# Mutations in a nanobody directed at a DUF3467 domain

The nanobody covered a surface formed by helices and strands of its target, a DUF3467 domain-containing protein from a Chloroflexota bacterium. All structures and binding outcomes described here came from computation, and none was measured.

Target sequence: MEADPELITIVEGPPPEFRTVNDEWMYSLLDSARPFFISLCQVRSLKGQILMERCQRTWHAQRSIHLDFPTMSGLRKQLEIVAAKYEALPEGDLLNLWVRHQPQDIQDNMPRRADEDEA

Starting nanobody: DVQLVESGGGLVQPGGSLRLSCAASGRSISGFIMGWFRQAPGKAREFVVAIYSDGSTDDAVSLEGRFTISRDNAKNTVYLQINSLRPEDTAVYYCASRELFIPRLPLRPQNFDYWGQGTLVTVSS

A model of the two together, with the target as the first chain:
Amino acid sequence: MEADPELITIVEGPPPEFRTVNDEWMYSLLDSARPFFISLCQVRSLKGQILMERCQRTWHAQRSIHLDFPTMSGLRKQLEIVAAKYEALPEGDLLNLWVRHQPQDIQDNMPRRADEDEA
Amino acid sequence: DVQLVESGGGLVQPGGSLRLSCAASGRSISGFIMGWFRQAPGKAREFVVAIYSDGSTDDAVSLEGRFTISRDNAKNTVYLQINSLRPEDTAVYYCASRELFIPRLPLRPQNFDYWGQGTLVTVSS
Repeated sequence: MEADPELITIVEGPPPEFRTVNDEWMYSLLDSARPFFISLCQVRSLKGQILMERCQRTWHAQRSIHLDFPTMSGLRKQLEIVAAKYEALPEGDLLNLWVRHQPQDIQDNMPRRADEDEA
Repeated sequence: DVQLVESGGGLVQPGGSLRLSCAASGRSISGFIMGWFRQAPGKAREFVVAIYSDGSTDDAVSLEGRFTISRDNAKNTVYLQINSLRPEDTAVYYCASRELFIPRLPLRPQNFDYWGQGTLVTVSS
């Protein structure tokens, strides 16, 4: 079904922060002919496992799911989620969402610190 | 970390059935992709079947639906039901888990994070 994509919507709180990541699994997802980036967005939610399962159902149905979020300017954007991980942590549950984007798509939300990404 | 321990392997006759278990410890597997792989003598480890956290499954088409995976999150355990066993099913069967769901990344051995030690299934008369 090629209707509207499924959404995970960030409604409240500050605009999300993204961190560009560079792991080996990402190379199988990137088109070498185009400049694509993958960035990580971490979301605290009591419904994190339900959201994770929704991602899985959507992907199993061969449909895309997008993160719907506000930018720092207040405009909303949607970026395709290409990987997800749910973590049950002692300090609270964490939903990790990796989004695929072009360099210009998240300039307001994507501070890039190369030295922070290379330990 | 997750530790995985397979059990239930053994000698069976062709046409028989066998149920393997994979007990997980260390962490809950409820959010993981869980899978079964097998390695026959002299062959590469190959995908058999996987189950996602929502209960959906993927299986290797060549196995013609004879392999069914299930999970019991309350027992932190995954099962493999093998029916209509054939001599070519003789292999060491491995349980594996992948925490990160990446839909475009294939279900290949190098893409799974934690592995059990394997349990041997021998199919012969």

Residues were numbered sequentially along each chain, without an antibody numbering scheme. Initially, the binder's CDR2 lay against a target helix bearing Gln56, Arg57 and His60, while CDR3 reached target Trp25, Leu29, Trp59 and the strand from Glu80 to Lys85. Each variant was compared with the parent sequence, meaning the best design up to that point.

## 1. E99Y

E99Y replaced a CDR3 glutamate that lay against target Lys85. The variant showed a loss in predicted affinity. It could not be placed reliably on the target, perhaps because a bulky, neutral ring suited the lysine less than a carboxylate did.

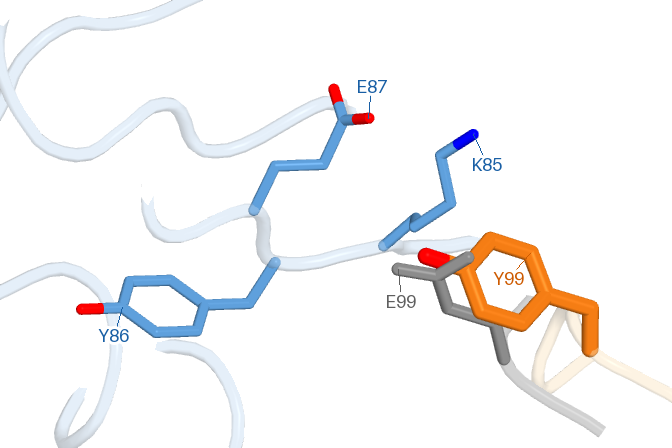
E99Y is shown near target Lys85, Tyr86 and Glu87, with the old side chain in gray, the new one in orange and target residues in blue. These views use one predicted model apiece and draw its polar contacts as dashes; a bond that most other predictions lack is treated as absent in the text.

## 2. T57V

T57V altered a CDR2 threonine with no consistent target contact. Introduced into the parent sequence, it produced essentially no change in predicted binding. The valine only grazed target His60, suggesting a peripheral position, and was not kept.

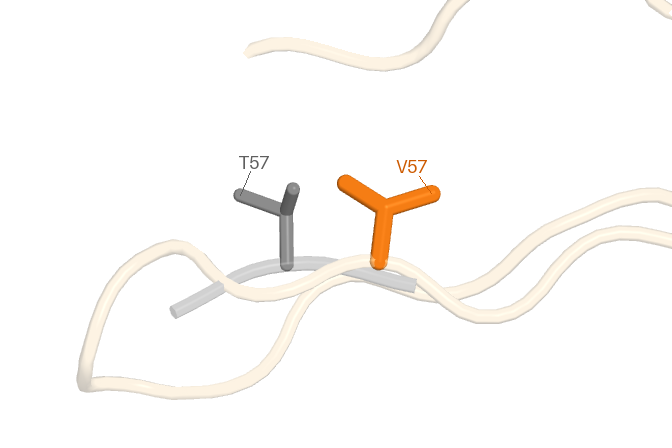
T57V is shown with no target residue close enough to be drawn.

## 3. L100Y

L100Y changed a CDR3 leucine nestled among target Trp25, Ala83, Ala84, Lys85 and Trp98. Carrying it, the binder was impaired in modelled binding. No dependable pose emerged, and the rigid ring may have been too large for this mostly hydrophobic site.

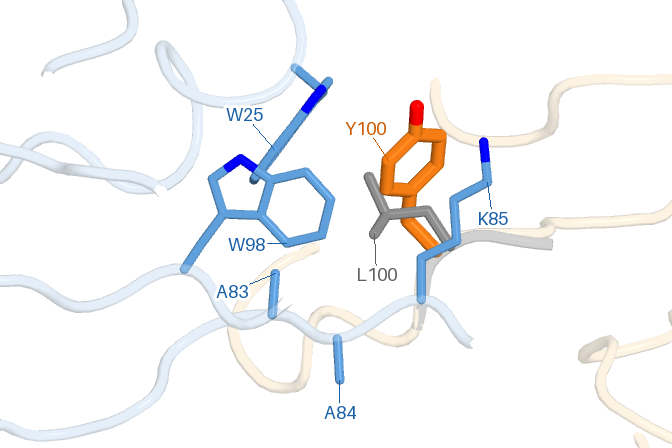
L100Y is shown with target Trp25, Ala83, Ala84, Lys85 and Trp98.

## 4. I102P

I102P replaced a CDR3 isoleucine touching target Trp25, Leu29 and Ala83. The variant's computed affinity was lower than that of the parent sequence. Its placement was uncertain. Proline restricts the backbone and lacks an amide hydrogen, either of which could have disturbed the loop beside the target strand.

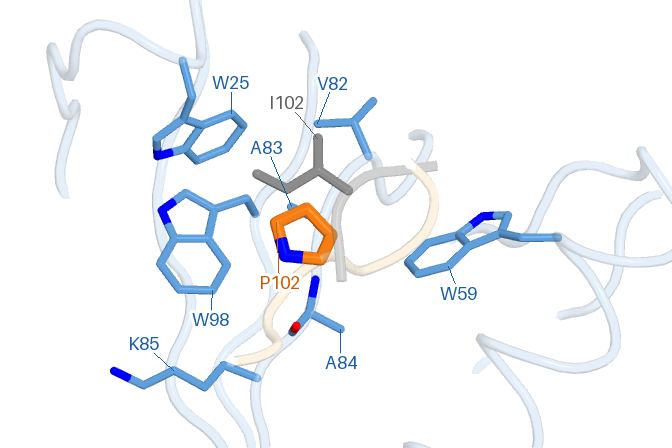
I102P is laid onto the parent pose near target Trp25, Trp59, Val82 to Lys85 and Trp98.

## 5. I102S

I102S exchanged the same isoleucine, with its contacts to target Trp25, Leu29 and Ala83, for serine. The result was a large gain in predicted affinity. Ser102 still touched target Ala83 and hydrogen-bonded to the backbone of Val82. A smaller side chain probably let the loop settle against the strand. This variant became the parent sequence.

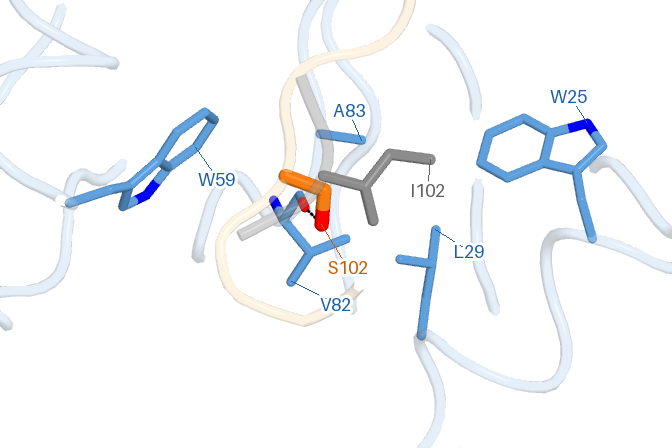
I102S is shown with target Trp25, Leu29, Trp59, Val82 and Ala83.

## 6. P103M

P103M replaced the CDR3 proline resting on target Trp59. In the parent sequence, it produced a large loss in predicted binding. The complex could not be modelled with confidence. The proline may have both shaped the loop and offered a compact surface to the indole ring.

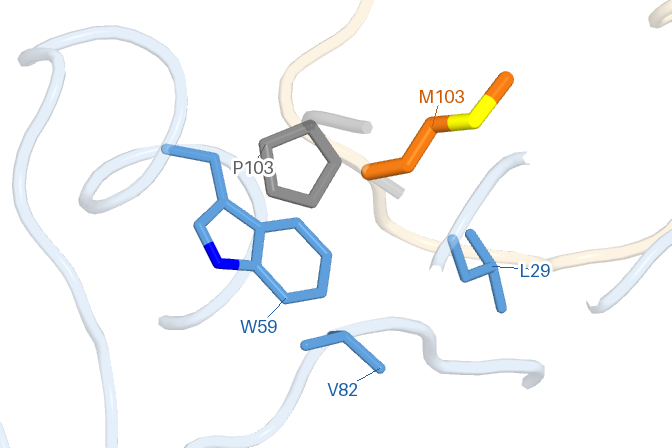
P103M is laid onto the parent pose near target Leu29, Trp59 and Val82.

## 7. D54Y

D54Y changed a CDR2 aspartate that now touched target Glu53. With this mutation, the binder was about unchanged in modelled binding. The tyrosine met target Glu53 and Gln56, so the position apparently had room for a ring but gained little from it. Aspartate was retained.

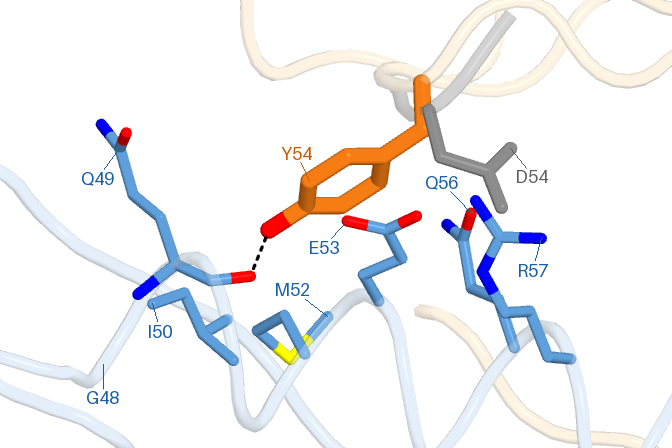
D54Y is shown with nearby target residues, including Glu53, Gln56 and Arg57.

## 8. S30F and G31A

S30F and G31A together altered CDR1 residues that lacked consistent target contacts. The variant's expected affinity was higher than the parent's. Phe30 reached target Gln49 and Tyr86, Ala31 also touched Tyr86, and binder Asp54 gained a backbone hydrogen bond to target Gln56. Extending the interface to CDR1 plausibly helped, although neither mutation was tested alone. Both were carried forward.

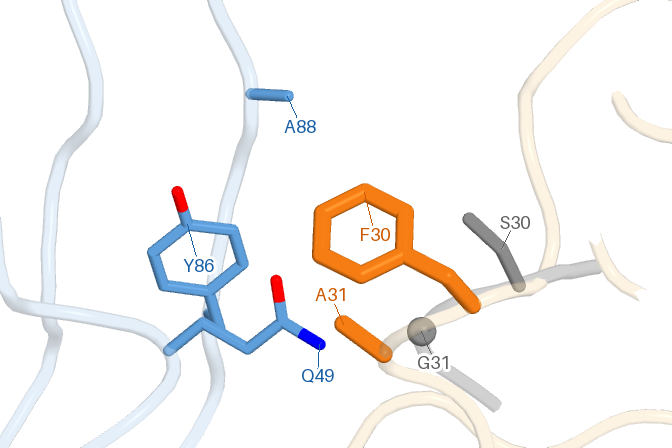
S30F and G31A are shown with target Gln49, Tyr86 and Ala88.

## 9. D58A and S102A

D58A removed a CDR2 aspartate that brushed target His60, and S102A removed the hydroxyl of the serine lying by target Val82 and Ala83. Together they gave approximate parity in predicted affinity.

Ala58 made no consistent contact, and Ala102 kept Ala83 but lacked the hydrogen bond to Val82. Binder Asp54 lost its backbone bond to target Gln56, and binder Arg104 lost its salt bridge to target Glu80 and its contact with Val82. These losses did not explain the parity, which hinted that small size mattered more at position 102 than the hydroxyl. Neither mutation was kept.

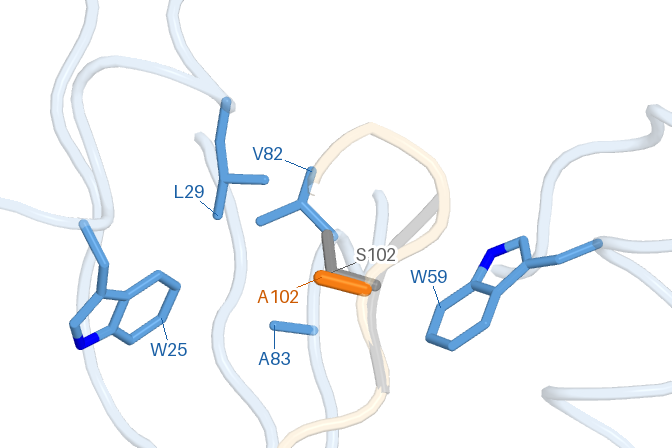
S102A is shown with target Trp25, Leu29, Trp59, Val82 and Ala83.

## 10. L105M

L105M replaced a CDR3 leucine in contact with target Trp25. It produced no appreciable change in predicted binding. The methionine touched target Leu29 instead, seemingly trading one hydrophobic contact for another, and was not adopted.

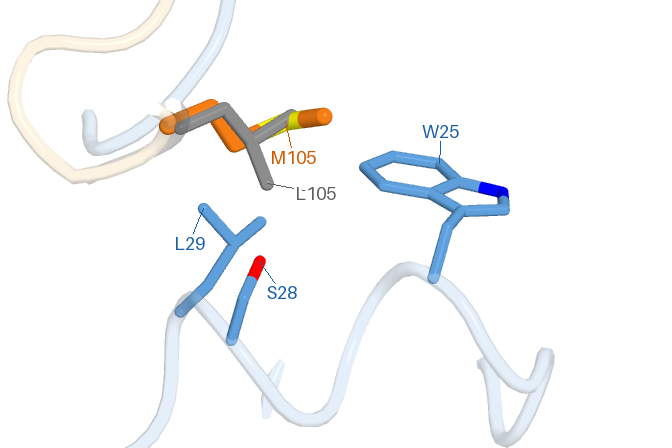
L105M is shown with target Trp25, Ser28 and Leu29.

## 11. S102P

S102P replaced the serine that touched target Ala83 and bonded to the Val82 backbone. Carrying it, the binder was severely impaired in modelled binding and had no reliable pose. Because alanine had been tolerated alongside D58A, proline's backbone constraints were a likelier cause than the missing hydroxyl.

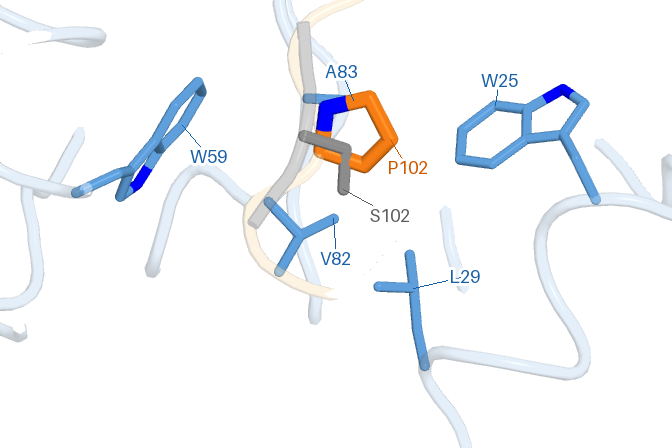
S102P is shown with target Trp25, Leu29, Trp59, Val82 and Ala83.

## 12. L100F

L100F changed the leucine that now lay among target Trp25, Ala83 and Trp98. The variant's computed affinity fell below the parent's. The phenylalanine kept both tryptophans but touched target Lys85 in place of Ala83. Taken with L100Y, this suggested that an aromatic ring fitted poorly here, with or without a hydroxyl.

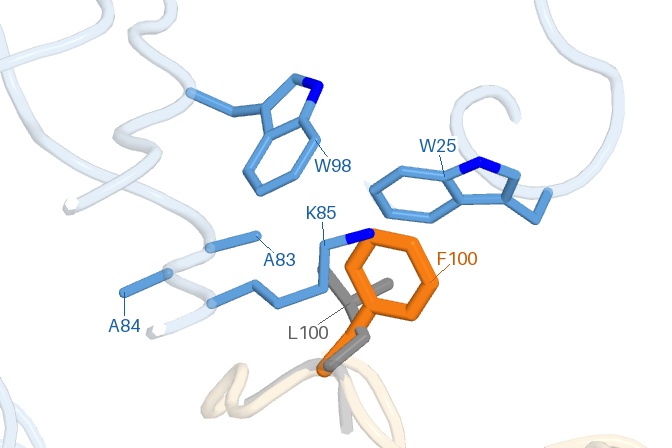
L100F is shown with target Trp25, Ala83, Ala84, Lys85 and Trp98.

## 13. Y52W

Y52W enlarged a CDR2 aromatic residue lying against target Gln56 and His60. A large gain in predicted affinity followed. The tryptophan kept the same partners. Elsewhere, binder Phe30 added target Met52 and Glu53, binder Ser56 gained contact with target His60, and binder Ala31 lost target Tyr86. The broader ring may have covered the helix more fully and adjusted the seating of both loops. This variant became the parent sequence.

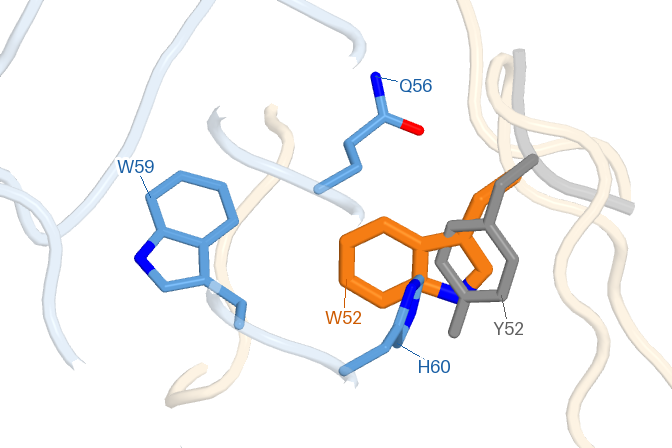
Y52W is shown with target Gln56, Trp59 and His60.

## 14. W52N

W52N exchanged that tryptophan, which covered target Gln56 and His60, for a small polar residue. It produced a large loss in predicted binding. The asparagine scarcely reached Gln56, and binder Phe30 lost target Met52 and Glu53, although binder Leu105 gained target Leu29. A broad ring thus appeared important for seating the binder on this helix.

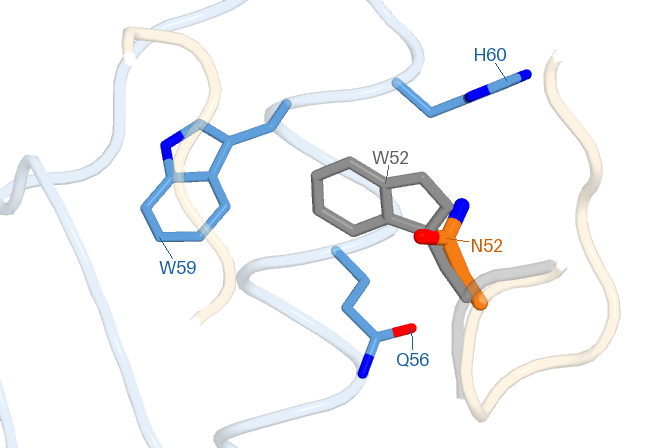
W52N is shown with target Gln56, Trp59 and His60.

## 15. D54N

D54N neutralized an aspartate that now touched target Glu53 and Gln56, bonded through its backbone to Gln56, and hydrogen-bonded to His60 and the Arg57 backbone. With it, the binder was essentially unchanged in modelled binding. The asparagine kept only the Glu53 and Gln56 interactions, suggesting that the charge and the other bonds added little overall. Aspartate was again retained.

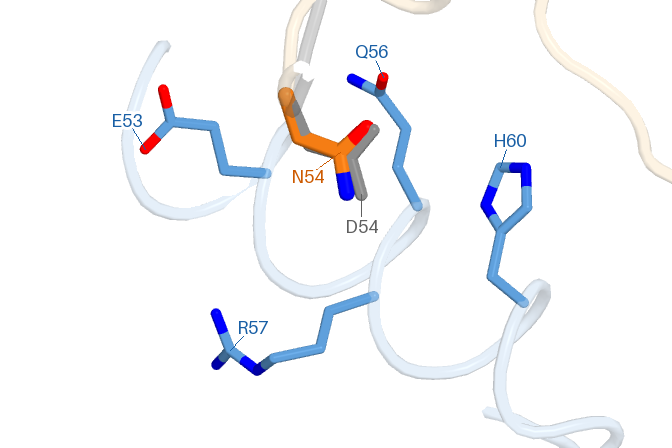
D54N is shown with target Glu53, Gln56, Arg57 and His60.

## 16. R104G

R104G removed a CDR3 side chain that lay along target Leu29 and Val82 and formed a salt bridge with Glu80, close to the like charge of target Arg100. The variant's expected affinity was far lower than the parent's. No trustworthy pose was obtained. Loss of the charge, loss of the nonpolar contacts and added loop flexibility could each have contributed.

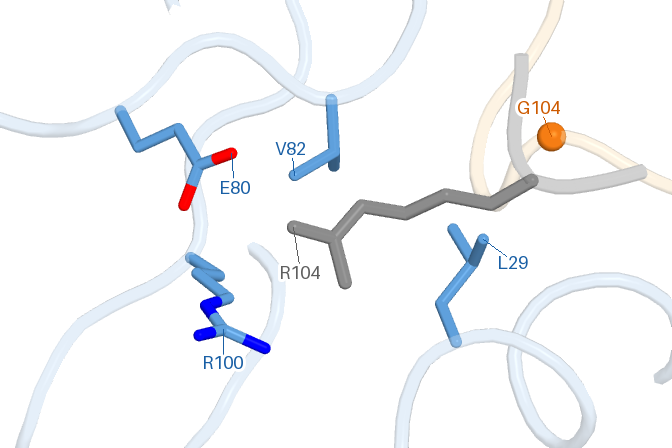
R104G is laid onto the parent pose near target Leu29, Glu80, Val82 and Arg100.

## 17. L100V and R104S

L100V shortened the leucine among target Trp25, Ala83 and Trp98, while R104S replaced the arginine spanning target Leu29, Val82 and Glu80. The pair caused a large loss in predicted affinity and left the binding pose unresolved. Given R104G, losing the arginine might have sufficed, so the effect of valine remained unknown.

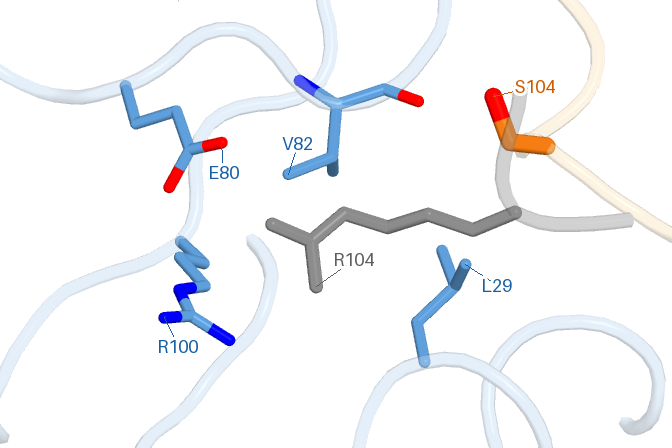
R104S is laid onto the parent pose near target Leu29, Glu80, Val82 and Arg100.

## 18. R104K

R104K substituted lysine for the arginine that touched target Leu29 and Val82 and paired with Glu80. It produced little net change in predicted binding. The lysine preserved those interactions and also sat near target Arg100, although binder Glu99 lost a salt bridge to target Lys85. A long, positively charged side chain appeared sufficient. The parent sequence was retained.

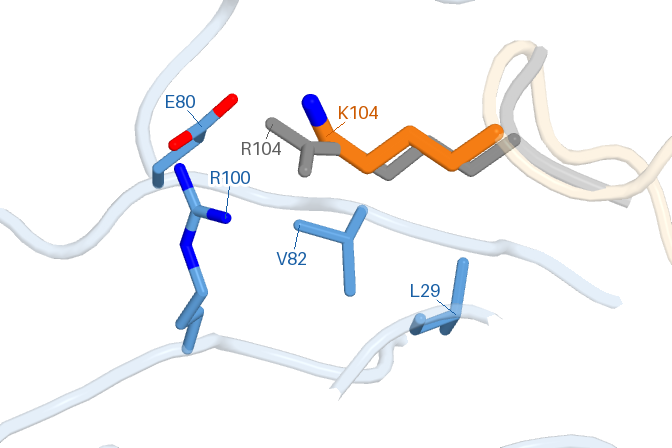
R104K is shown with target Leu29, Glu80, Val82 and Arg100.

## Final design and preferences of the target

The best design carried S30F, G31A, Y52W and I102S. Its interface was modelled with confidence, and its predicted binding was far better than that of the starting nanobody.

Final sequence: DVQLVESGGGLVQPGGSLRLSCAASGRSIFAFIMGWFRQAPGKAREFVVAIWSDGSTDDAVSLEGRFTISRDNAKNTVYLQINSLRPEDTAVYYCASRELFSPRLPLRPQNFDYWGQGTLVTVSS

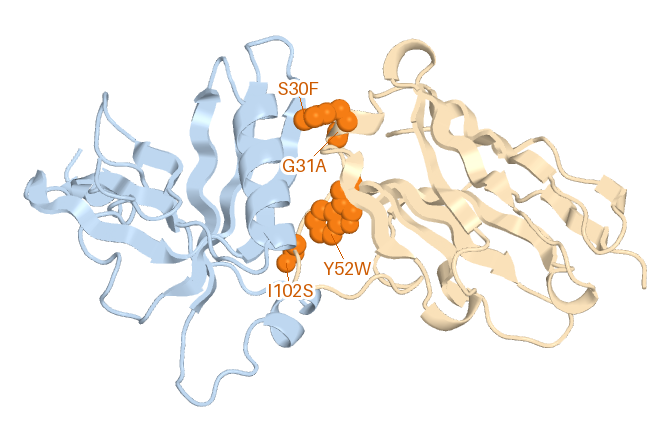
The final complex is shown with the target in pale blue, the binder in pale orange and the side chains that differ from the start as orange spheres.

Along the target strand, the predictions favored a closely fitting CDR3. Binder Glu99 paired with target Lys85, and binder Leu100 sat among target Trp25, Ala83 and Trp98. Binder Phe101, which was never varied, touched target Met52 and Gln56 and shared a backbone hydrogen bond with Ala84. The preferred residues beyond it were a small one such as serine at 102, proline at 103 against target Trp59, and arginine or lysine at 104 to reach target Glu80.

On the helix, the predictions favored tryptophan at binder position 52, over target Gln56 and His60. They also favored Phe30 with Ala31, which brought CDR1 to target Gln49, Met52, Glu53 and Tyr86. Binder positions 54, 57, 58 and 105 tolerated the substitutions tried. The choices the predictions disfavored were tyrosine at 99, aromatic rings at 100, proline or the bulkier isoleucine at 102, methionine at 103, a small polar residue at 52, and a short, uncharged residue at 104.